Engineer: The target is a toxin from Novosphingobium: MRAKCCGKSPKSAAPGVPRIVLSRAARRDLVEIFEYGEAEFGAAAADAYSDAIEERFDRLVDHPLIGEAKDSWGEGVRQLPCNRHRIIYRVLGDTVRIIRILHHSRDVQKYLKT

The starting antibody Fv, numbered sequentially along each chain, is: VH: QVQLVQSGAEVKKPGASVKVSCKASGYTFTDYNIHWVRQAPGQGLEWMGYINPNSGDTKYAQNFQDRVTMTRDTSISTAYMELSRLRSDDTAVYYCARPKFPSLFSIEFAYWGQGTTVTVSS VL: DIVMSQSPSSLSASVGDRVTITCKSSQSVLSKHGIVNNLAWYQQKPGKSPKLLIYWADLVESGVPDRFSGSGSGTDFTLTISSLQPEDFATYYCQQSYSGITFGQGTKLEIK

Predicted starting complex, target first:
């Protein structure tokens, strides 16, 4: 069982607890991170990176406003660093919507425009 | 160009064992698990287990726990699946498959071997 | 084990049709924190190996035509072919990897 294998016991968020929702673009960002992280640094590094992202999501559930406010990128937009990337998100009611997960060197405003 | 090339078809009698090979190329063999999936004639896909080629660690589906052994030889980038005490209902095409991602976070099989037909008959 | 149930078991359609295949899981396959749905779709033609079409429920694998799309979350998932082509006649399988690995029983798509 995956939860036992990783030493974790993950549960779905209870009602009234903030939920995380990833956009399709953010999920594609994760794919790129996982694929390129493995190609550059090996399987152990790829697993460590996925653990780091899950840890940041734990913090966002507990403290949705912990990331730095970046209203210049869009109303209610915040960022939270994760290794060499930034989690770009908004808080909408009890939902933490992950917009993008971008390498820290990228121009975020370009990546958020439609 | 990731490629998985399997050994040829086998005909076996009930009670025998079969060992199928899967030679990997086009990527670092020890970076990804090798999974085994079988398909009986006219039936769906059934997951059998995997091997981690780096450590040699395995995980088997409950149905096969007592009869399957998965091994590898990293010097020739080859994984093996051995199924013992064969029965007629083990007649199937046996596939090796590699996940898209190297971690256990999610498992989607982006690469498949060509399949090995194993026929078990008296 | 998580049971994956596909519907329909078979269907007949014409070139150009929009086709929808559903897959239901006996438990949610949404990962911790809702990061991904551990759900994939495969196409298999007779005598050939399965081919990955969709992963994480709605991400299209490289080289797969854009007429293929996936949707759904948790327990209810859909594969859609927007305009059926002659090469799309095959059997389609869903697969979960949230807890162990199990496949749906398959949906055979035949030419009408």
């Amino acid at each position: 069982m995956r939860a036992k294998c990783c030493g974790k016991s993950p549960k779905s968020a209870a009602p009234g607890v903030p939920r995380i929702v990833l956009s399709r673009a953010a999920r594609r960002d994760l794919v790129e991170i996982f694929e390129y992280g493995e190609a550059e640094f090996g399987a152990a590094a790829a697993d460590a990176y996925s653990d780091a992202i899950e840890e940041r999501f734990d913090r966002l559930v507990d403290h949705p406003l912990i990331g730095e406010a970046k209203d210049s990128w869009g109303e209610g937009v915040r960022q939270l660093p994760c290794n060499r990337h930034r989690i770009i998100y908004r808080v909408l009611g009890d939902t933490v919507r992950i917009i993008r997960i971008l390498h820290h060197s990228r121009d975020v405003q370009k990546y958020l425009k439609t | 160009q990731v490629q998985l090339v399997q050994s040829g078809a086998e005909v076996k009698k009930p009670g025998a064992s079969v060992k199928v090979s899967c030679k990997a190329s086009g990527y670092t063999f020890t970076d990804y698990n090798i999974h085994w999936v079988r398909q009986a004639p006219g039936q769906g896909l059934e997951w059998m287990g995997y091997i981690n080629p780096n450590s040699g660690d395995t995980k088997y589906a409950q149905n096969f726990q007592d009869r399957v052994t998965m091994t590898r030889d990293t010097s020739i980038s080859t994984a093996y699946m051995e199924l013992s005490r064969l029965r007629s209902d083990d007649t199937a095409v046996y596939y090796c498959a590699r996940p898209k991602f190297p971690s256990l976070f999610s498992i989607e099989f982006a690469y498949w071997g060509q399949g090995t037909t194993v026929t078990v008959s008296s | 084990d998580i049971v994956m149930s596909q519907s329909p078991s078979s269907l007949s359609a014409s070139v150009g049709d929009r086709v929808t295949i559903t897959c239901k899981s006996s438990q949610s396959v949404l990962s911790k924190h809702g990061i991904v749905n551990n759900l994939a779709w495969y196409q298999q033609k007779p005598g050939k190996s399965p081919k990955l079409l969709i992963y994480w429920a709605d991400l299209v694998e490289s080289g797969v035509p854009d007429r293929f799309s996936g949707s759904g979350s948790g327990t209810d998932f859909t594969l859609t072919i927007s305009s059926l082509q002659p090469e799309d006649f095959a059997t389609y399988y869903c697969q979960q990897s949230y807890s162990g690995i199990t496949f749906g029983q398959g949906t055979k798509l035949e030419i009408k």

Analyst: Every structure here, and every gain, loss or lack of change, is computed rather than measured.

Engineer: The first trial pairs heavy-chain Y32N with light-chain L59D. The tyrosine rests against toxin Glu38, and the leucine against toxin Arg27 and Arg28. What happens?

Analyst: The variant is inferior by the score to its parent, the starting design. No reliable pose emerges. Both mutations remove nonpolar surface, which may matter, but their effects cannot be separated here.

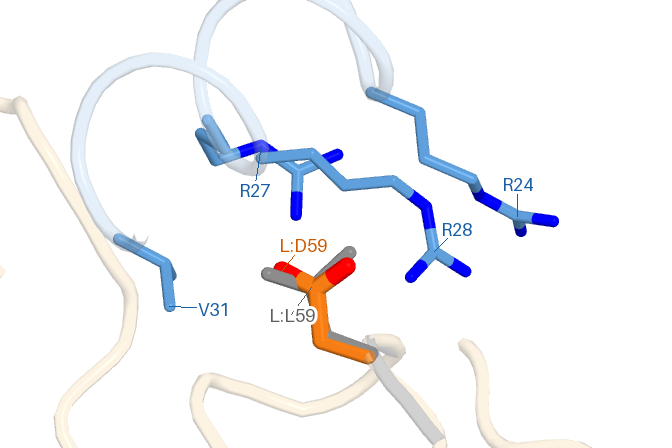
Light-chain L59D is overlaid on the parent's pose near toxin Arg27 and Arg28, with the old side chain gray, the new one orange and toxin residues blue. Each close-up shows one of several predicted models, with close polar atoms joined by dashes; the text goes by what most predictions agree on, which may be fewer bonds.

Engineer: What about heavy-chain F101Y and P102Y? Phe101 touches toxin Val31 and Phe34, while Pro102 meets toxin Glu38 and Ala43.

Analyst: By the score, the pair is inferior, and its placement is uncertain. An added hydroxyl may suit the hydrophobic patch poorly, or CDR-H3 may need proline's compact, rigid ring.

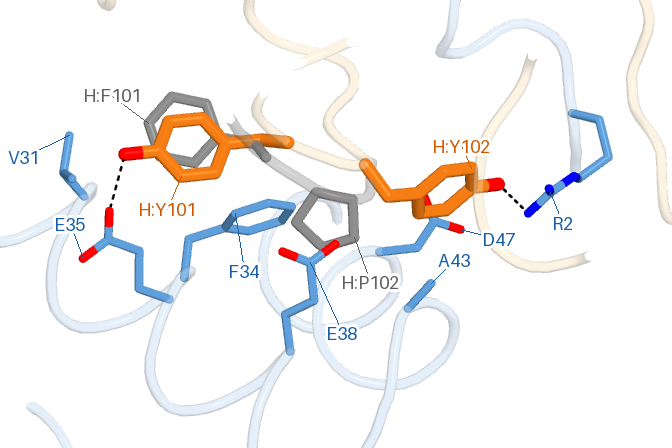
Heavy-chain F101Y and P102Y appear with toxin Val31, Phe34, Glu38 and Ala43.

Engineer: Next are light-chain I35L and S97R. Ile35 contacts toxin Phe57, and Ser97 has a backbone hydrogen bond with toxin Arg2.

Analyst: This scores as inferior too. An arginine near toxin Arg2 could be repelled, though without a dependable pose that is conjecture.

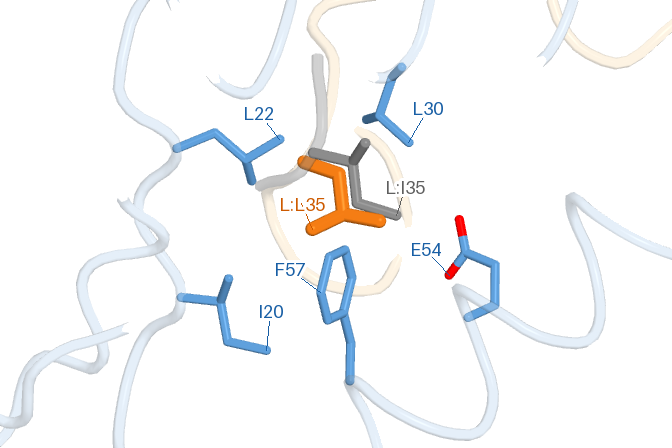
Light-chain I35L is shown with toxin Ile20, Leu22 and Phe57.

Engineer: And light-chain L59D alone, replacing the leucine against toxin Arg27 and Arg28?

Analyst: It is inferior by the score, so the start remains the parent. Aspartate looks complementary to arginine, yet no convincing pose results. The leucine's fit against the arginines' hydrocarbon stems may be worth more than an added charge.

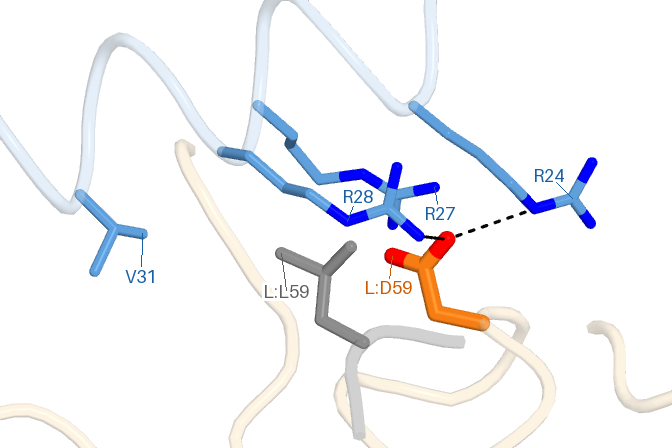
Light-chain L59D is drawn beside toxin Arg24, Arg27, Arg28 and Val31.

Engineer: Light-chain His33 lies against toxin Ile20, Phe57, Asp58 and Val61, hydrogen-bonding to that aspartate. How does H33L fare?

Analyst: It is superior by the score and becomes the parent. Leu33 only grazes toxin Ile20 and Asp58, and the antibody shifts. Heavy-chain Tyr32 gains toxin Ala43, while heavy-chain Pro102 trades toxin Glu38 for Phe34 and Asp47. Heavy-chain Phe105 leaves toxin Phe34, and light-chain Lys32 loses its salt bridge to toxin Asp58. The benefit may lie in the new seating, since leucine's own contacts do not explain it.

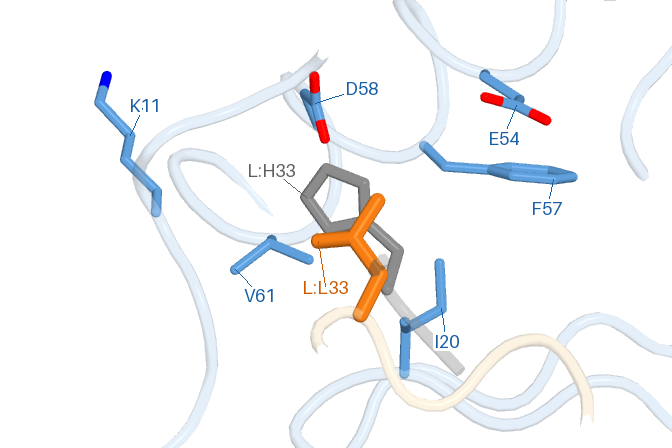
Light-chain H33L appears with toxin Ile20, Phe57, Asp58 and Val61.

Engineer: Now take light-chain G34D and V60Y. Gly34 brushes toxin Pro18, Ile20 and Val21, and Val60 just reaches toxin Arg28.

Analyst: The result is inferior to the parent by the score. In a shifted pose, Asp34 skims toxin Arg19 through Leu22, Tyr60 grazes toxin Arg24, and heavy-chain Ile107 meets toxin Cys5. Neither larger side chain gains a firm contact, and a charge may be unwelcome beside that largely nonpolar stretch.

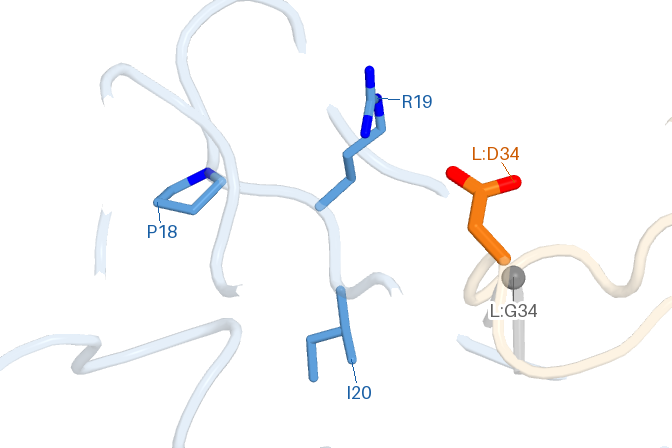
Light-chain G34D is shown near toxin Pro18, Arg19 and Ile20.

Engineer: Light-chain Trp56 sits against toxin Arg27 and Val31. What does W56Q do?

Analyst: The score rates it inferior. Gln56 hydrogen-bonds to toxin Arg27, and a shift brings light-chain Ile35 onto toxin Ile20. Those gains apparently cannot replace a broad ring covering both the arginine and the valine.

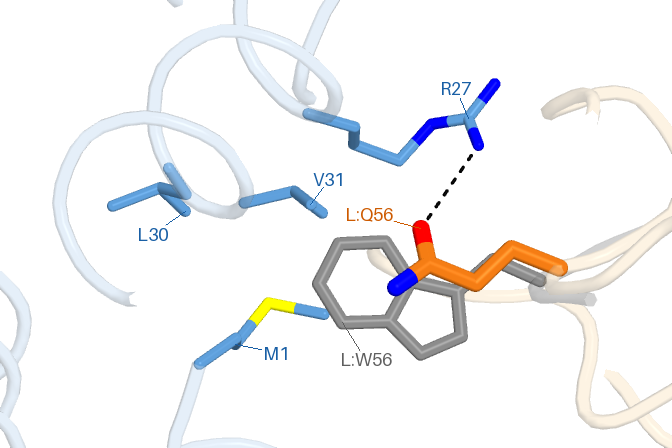
Light-chain W56Q is drawn with toxin Arg27, Leu30 and Val31.

Engineer: How about heavy-chain L104P? That leucine has no consistent contact with the toxin.

Analyst: It comes out inferior by the score. Pro104 reaches toxin Arg2 and Lys4 as the pose moves. The added contacts do not explain the decline; proline may constrain the loop unfavorably.

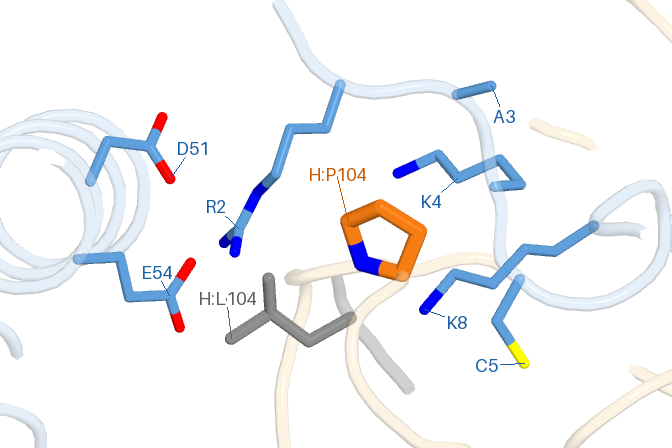
Heavy-chain L104P appears with toxin Arg2 and Lys4.

Engineer: Then heavy-chain P102I with light-chain D58E? The proline touches toxin Phe34 and Asp47. The aspartate lies against toxin Arg24 and forms salt bridges with it and Arg27.

Analyst: That variant is far inferior by the score, with no trustworthy pose. Glutamate keeps the charge but may overshoot the arginines, while isoleucine could reshape CDR-H3. Either might be responsible.

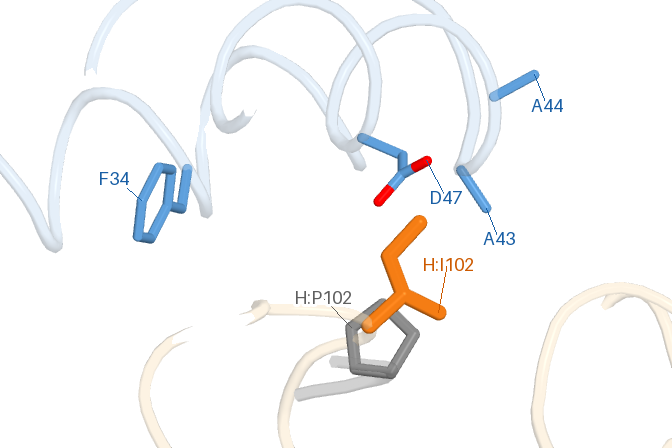
Heavy-chain P102I is shown with toxin Phe34, Ala43 and Asp47.

Engineer: Consider heavy-chain D31I and L104D. Asp31 rests on toxin Ala43, and Leu104 still lacks a steady partner.

Analyst: By the score, they are far inferior. Ile31 touches toxin Gly42 and makes a backbone-to-backbone hydrogen bond with Ala43. Asp104 forms a backbone hydrogen bond with toxin Asp47, but their negative charges sit close. In the shifted pose, heavy-chain Phe105 and light-chain Trp56 gain toxin Phe34, while heavy-chain Tyr32 loses toxin Ala43 and heavy-chain Pro102 loses both partners. Repulsion and lost packing plausibly outweigh the gains.

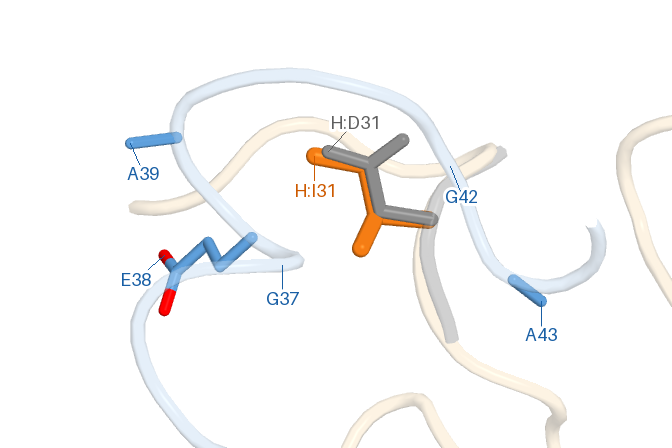
Heavy-chain D31I appears near toxin Gly42 and Ala43, with the parent overlaid on the new pose.

Engineer: What of heavy-chain F105R with light-chain I35Y? The phenylalanine hardly reaches toxin Glu54, and the isoleucine contacts toxin Leu22.

Analyst: This pair is superior by the score, and both mutations carry forward. Arg105 lies against toxin Glu54 in a salt bridge. Tyr35 hydrogen-bonds to the same glutamate, keeps toxin Leu22 and adds Phe57. Both seem suited to an acidic residue bordering a hydrophobic patch, so neither gets sole credit.

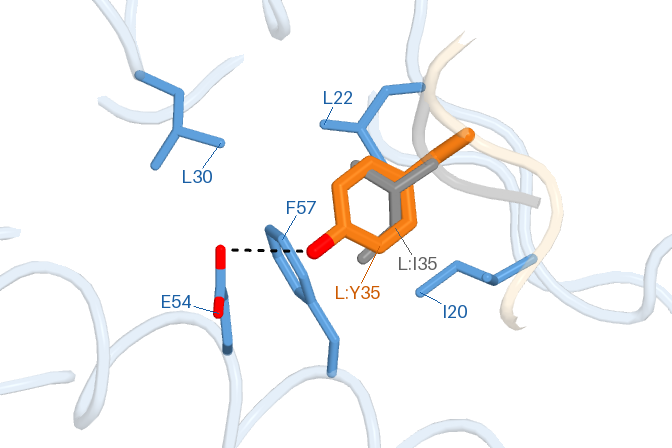
Light-chain I35Y is drawn with toxin Leu22, Glu54 and Phe57.

Engineer: Next come heavy-chain Y32L and light-chain L59N. Tyr32 hydrogen-bonds to toxin Glu38 and touches Ala43, while Leu59 lies along toxin Arg27 and Arg28.

Analyst: The score marks this far inferior, and the pose is unresolved. Leucine cannot make tyrosine's hydrogen bond, and asparagine, like aspartate earlier, offers the arginine stems little nonpolar surface. Both losses could contribute.

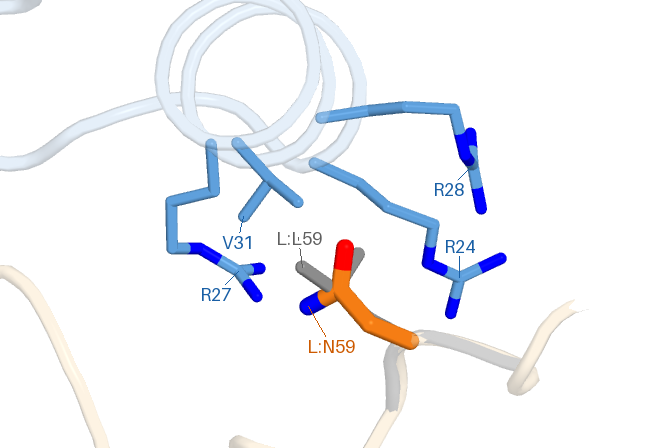
Light-chain L59N is overlaid on the parent's pose beside toxin Arg27 and Arg28.

Engineer: And heavy-chain K100D with light-chain Y35R? Lys100 forms a salt bridge with toxin Glu35, and Tyr35 engages toxin Leu22, Phe57 and Glu54.

Analyst: They are far inferior by the score, leaving no credible contacts to inspect. Aspartate would probably repel toxin Glu35, and arginine may be a poor substitute for a ring on the hydrophobic patch.

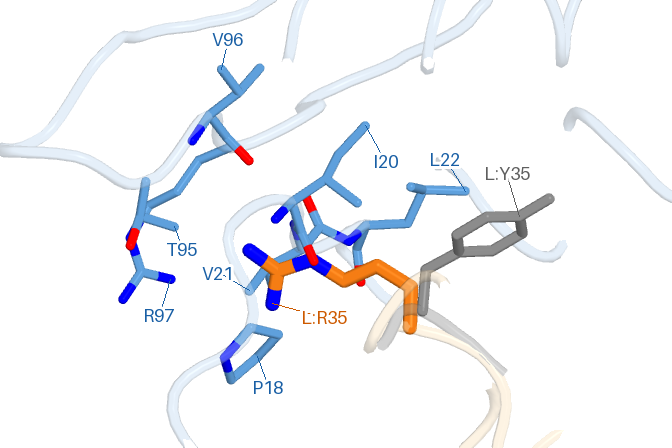
Light-chain Y35R is overlaid on the parent's pose with toxin Ile20, Val21 and Leu22.

Engineer: Suppose the mutations are light-chain Y35N and L59W, replacing that same tyrosine and the leucine on toxin Arg27 and Arg28.

Analyst: This also scores as far inferior, so the parent stands. The pose is uncertain. Asparagine may be too short to span the tyrosine's contacts, or tryptophan too bulky for the leucine's place.

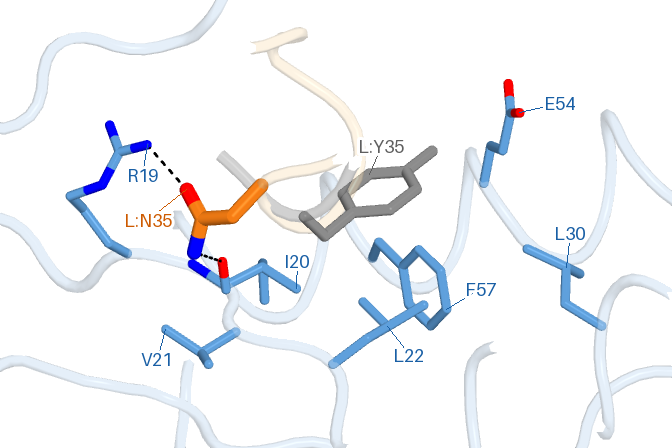
Light-chain Y35N appears with toxin Leu22, Glu54 and Phe57.

Engineer: What about light-chain L33W and G34M? Both old residues lightly touch toxin Pro18 and Ile20, and Leu33 also brushes toxin Asp58.

Analyst: The variant is superior by the score and takes over as parent. The pose shifts, and Met34 settles against toxin Leu30, Ser50, Glu54 and Phe57, while Trp33 only skims toxin Asp51 and Glu54. Light-chain Leu30, Tyr35 and Val36 gain toxin Pro18, Ile20 and Arg27, respectively. Tyr35 gives up toxin Leu22 and its bond to Glu54, and heavy-chain Phe101 leaves toxin Val31. Flexible, nonpolar methionine plausibly fills space that glycine cannot, though its contribution is not isolated.

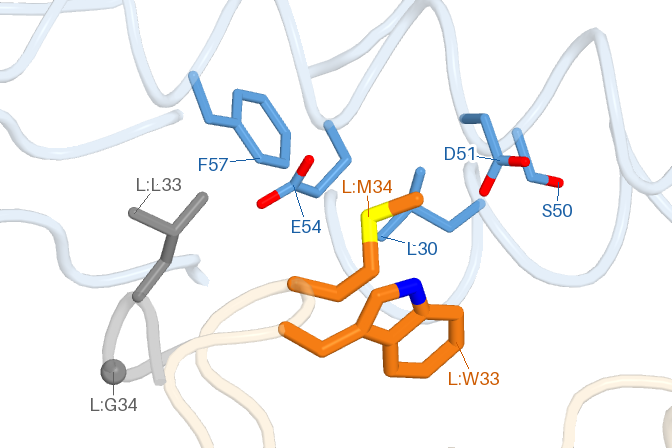
Light-chain L33W and G34M appear with toxin Leu30, Ser50, Glu54 and Phe57, with the parent overlaid on the new pose.

Engineer: Heavy-chain R105F and light-chain Y35I restore the starting residues. Arg105 now has no stable contact, and Tyr35 touches toxin Ile20 and Phe57. How does that compare?

Analyst: It is far inferior by the score. Phe105 meets toxin Leu30, and Ile35 touches toxin Ile20 and Leu22. As the pose moves, heavy-chain Phe101 regains toxin Val31, but light-chain Leu30 loses toxin Pro18, and light-chain Met34 loses toxin Leu30 and Ser50. The arginine, the tyrosine or both may support the pose that seats the methionine.

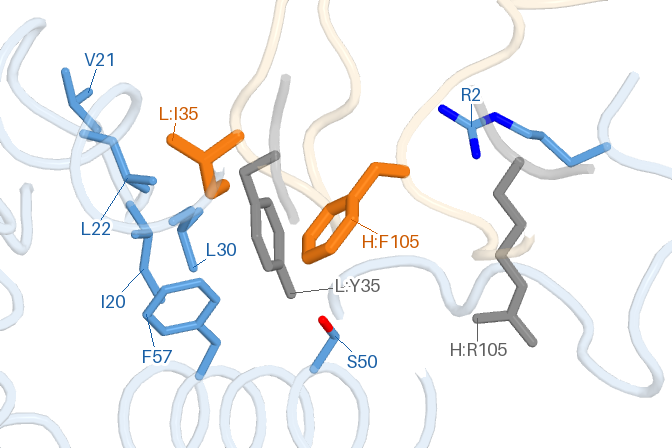
Heavy-chain R105F and light-chain Y35I are shown with toxin Ile20, Leu22, Leu30 and Phe57.

Engineer: Which design ranks highest overall?

Analyst: The one carrying heavy-chain F105R and light-chain H33W, G34M and I35Y. It is far superior to the start by the score, with a confidently predicted interface: VH: QVQLVQSGAEVKKPGASVKVSCKASGYTFTDYNIHWVRQAPGQGLEWMGYINPNSGDTKYAQNFQDRVTMTRDTSISTAYMELSRLRSDDTAVYYCARPKFPSLRSIEFAYWGQGTTVTVSS VL: DIVMSQSPSSLSASVGDRVTITCKSSQSVLSKWMYVNNLAWYQQKPGKSPKLLIYWADLVESGVPDRFSGSGSGTDFTLTISSLQPEDFATYYCQQSYSGITFGQGTKLEIK

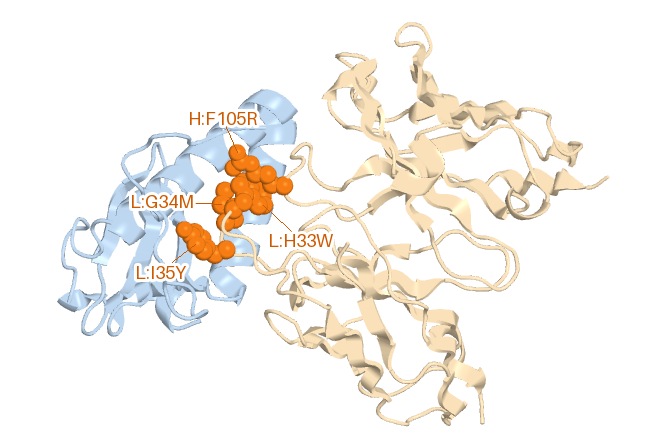
The final complex shows the toxin in pale blue, the antibody in pale orange and side chains that differ from the start as orange spheres.

Engineer: So what does this toxin want from a binder?

Analyst: The predictions favor nonpolar and aromatic side chains in CDR-L1, with light-chain Met34 and Tyr35 together covering toxin Ile20, Leu30 and Phe57. Around toxin Arg24, Arg27 and Val31, they favor the broad ring of light-chain Trp56, the short acid of Asp58 and the aliphatic Leu59. On the heavy chain, they favor Phe101 and Pro102 against toxin Phe34, a positive Lys100 opposite toxin Glu35, and Tyr32 hydrogen-bonding to toxin Glu38. Heavy-chain Arg105 is best kept with light-chain Tyr35, even without a steady contact of its own.

They disfavor replacing light-chain Trp56 or Leu59 with polar side chains, and putting proline at heavy-chain position 104. Acids facing toxin Glu35 or Asp47 also look unfavorable, though that, like many of these preferences, is inferred from paired mutations.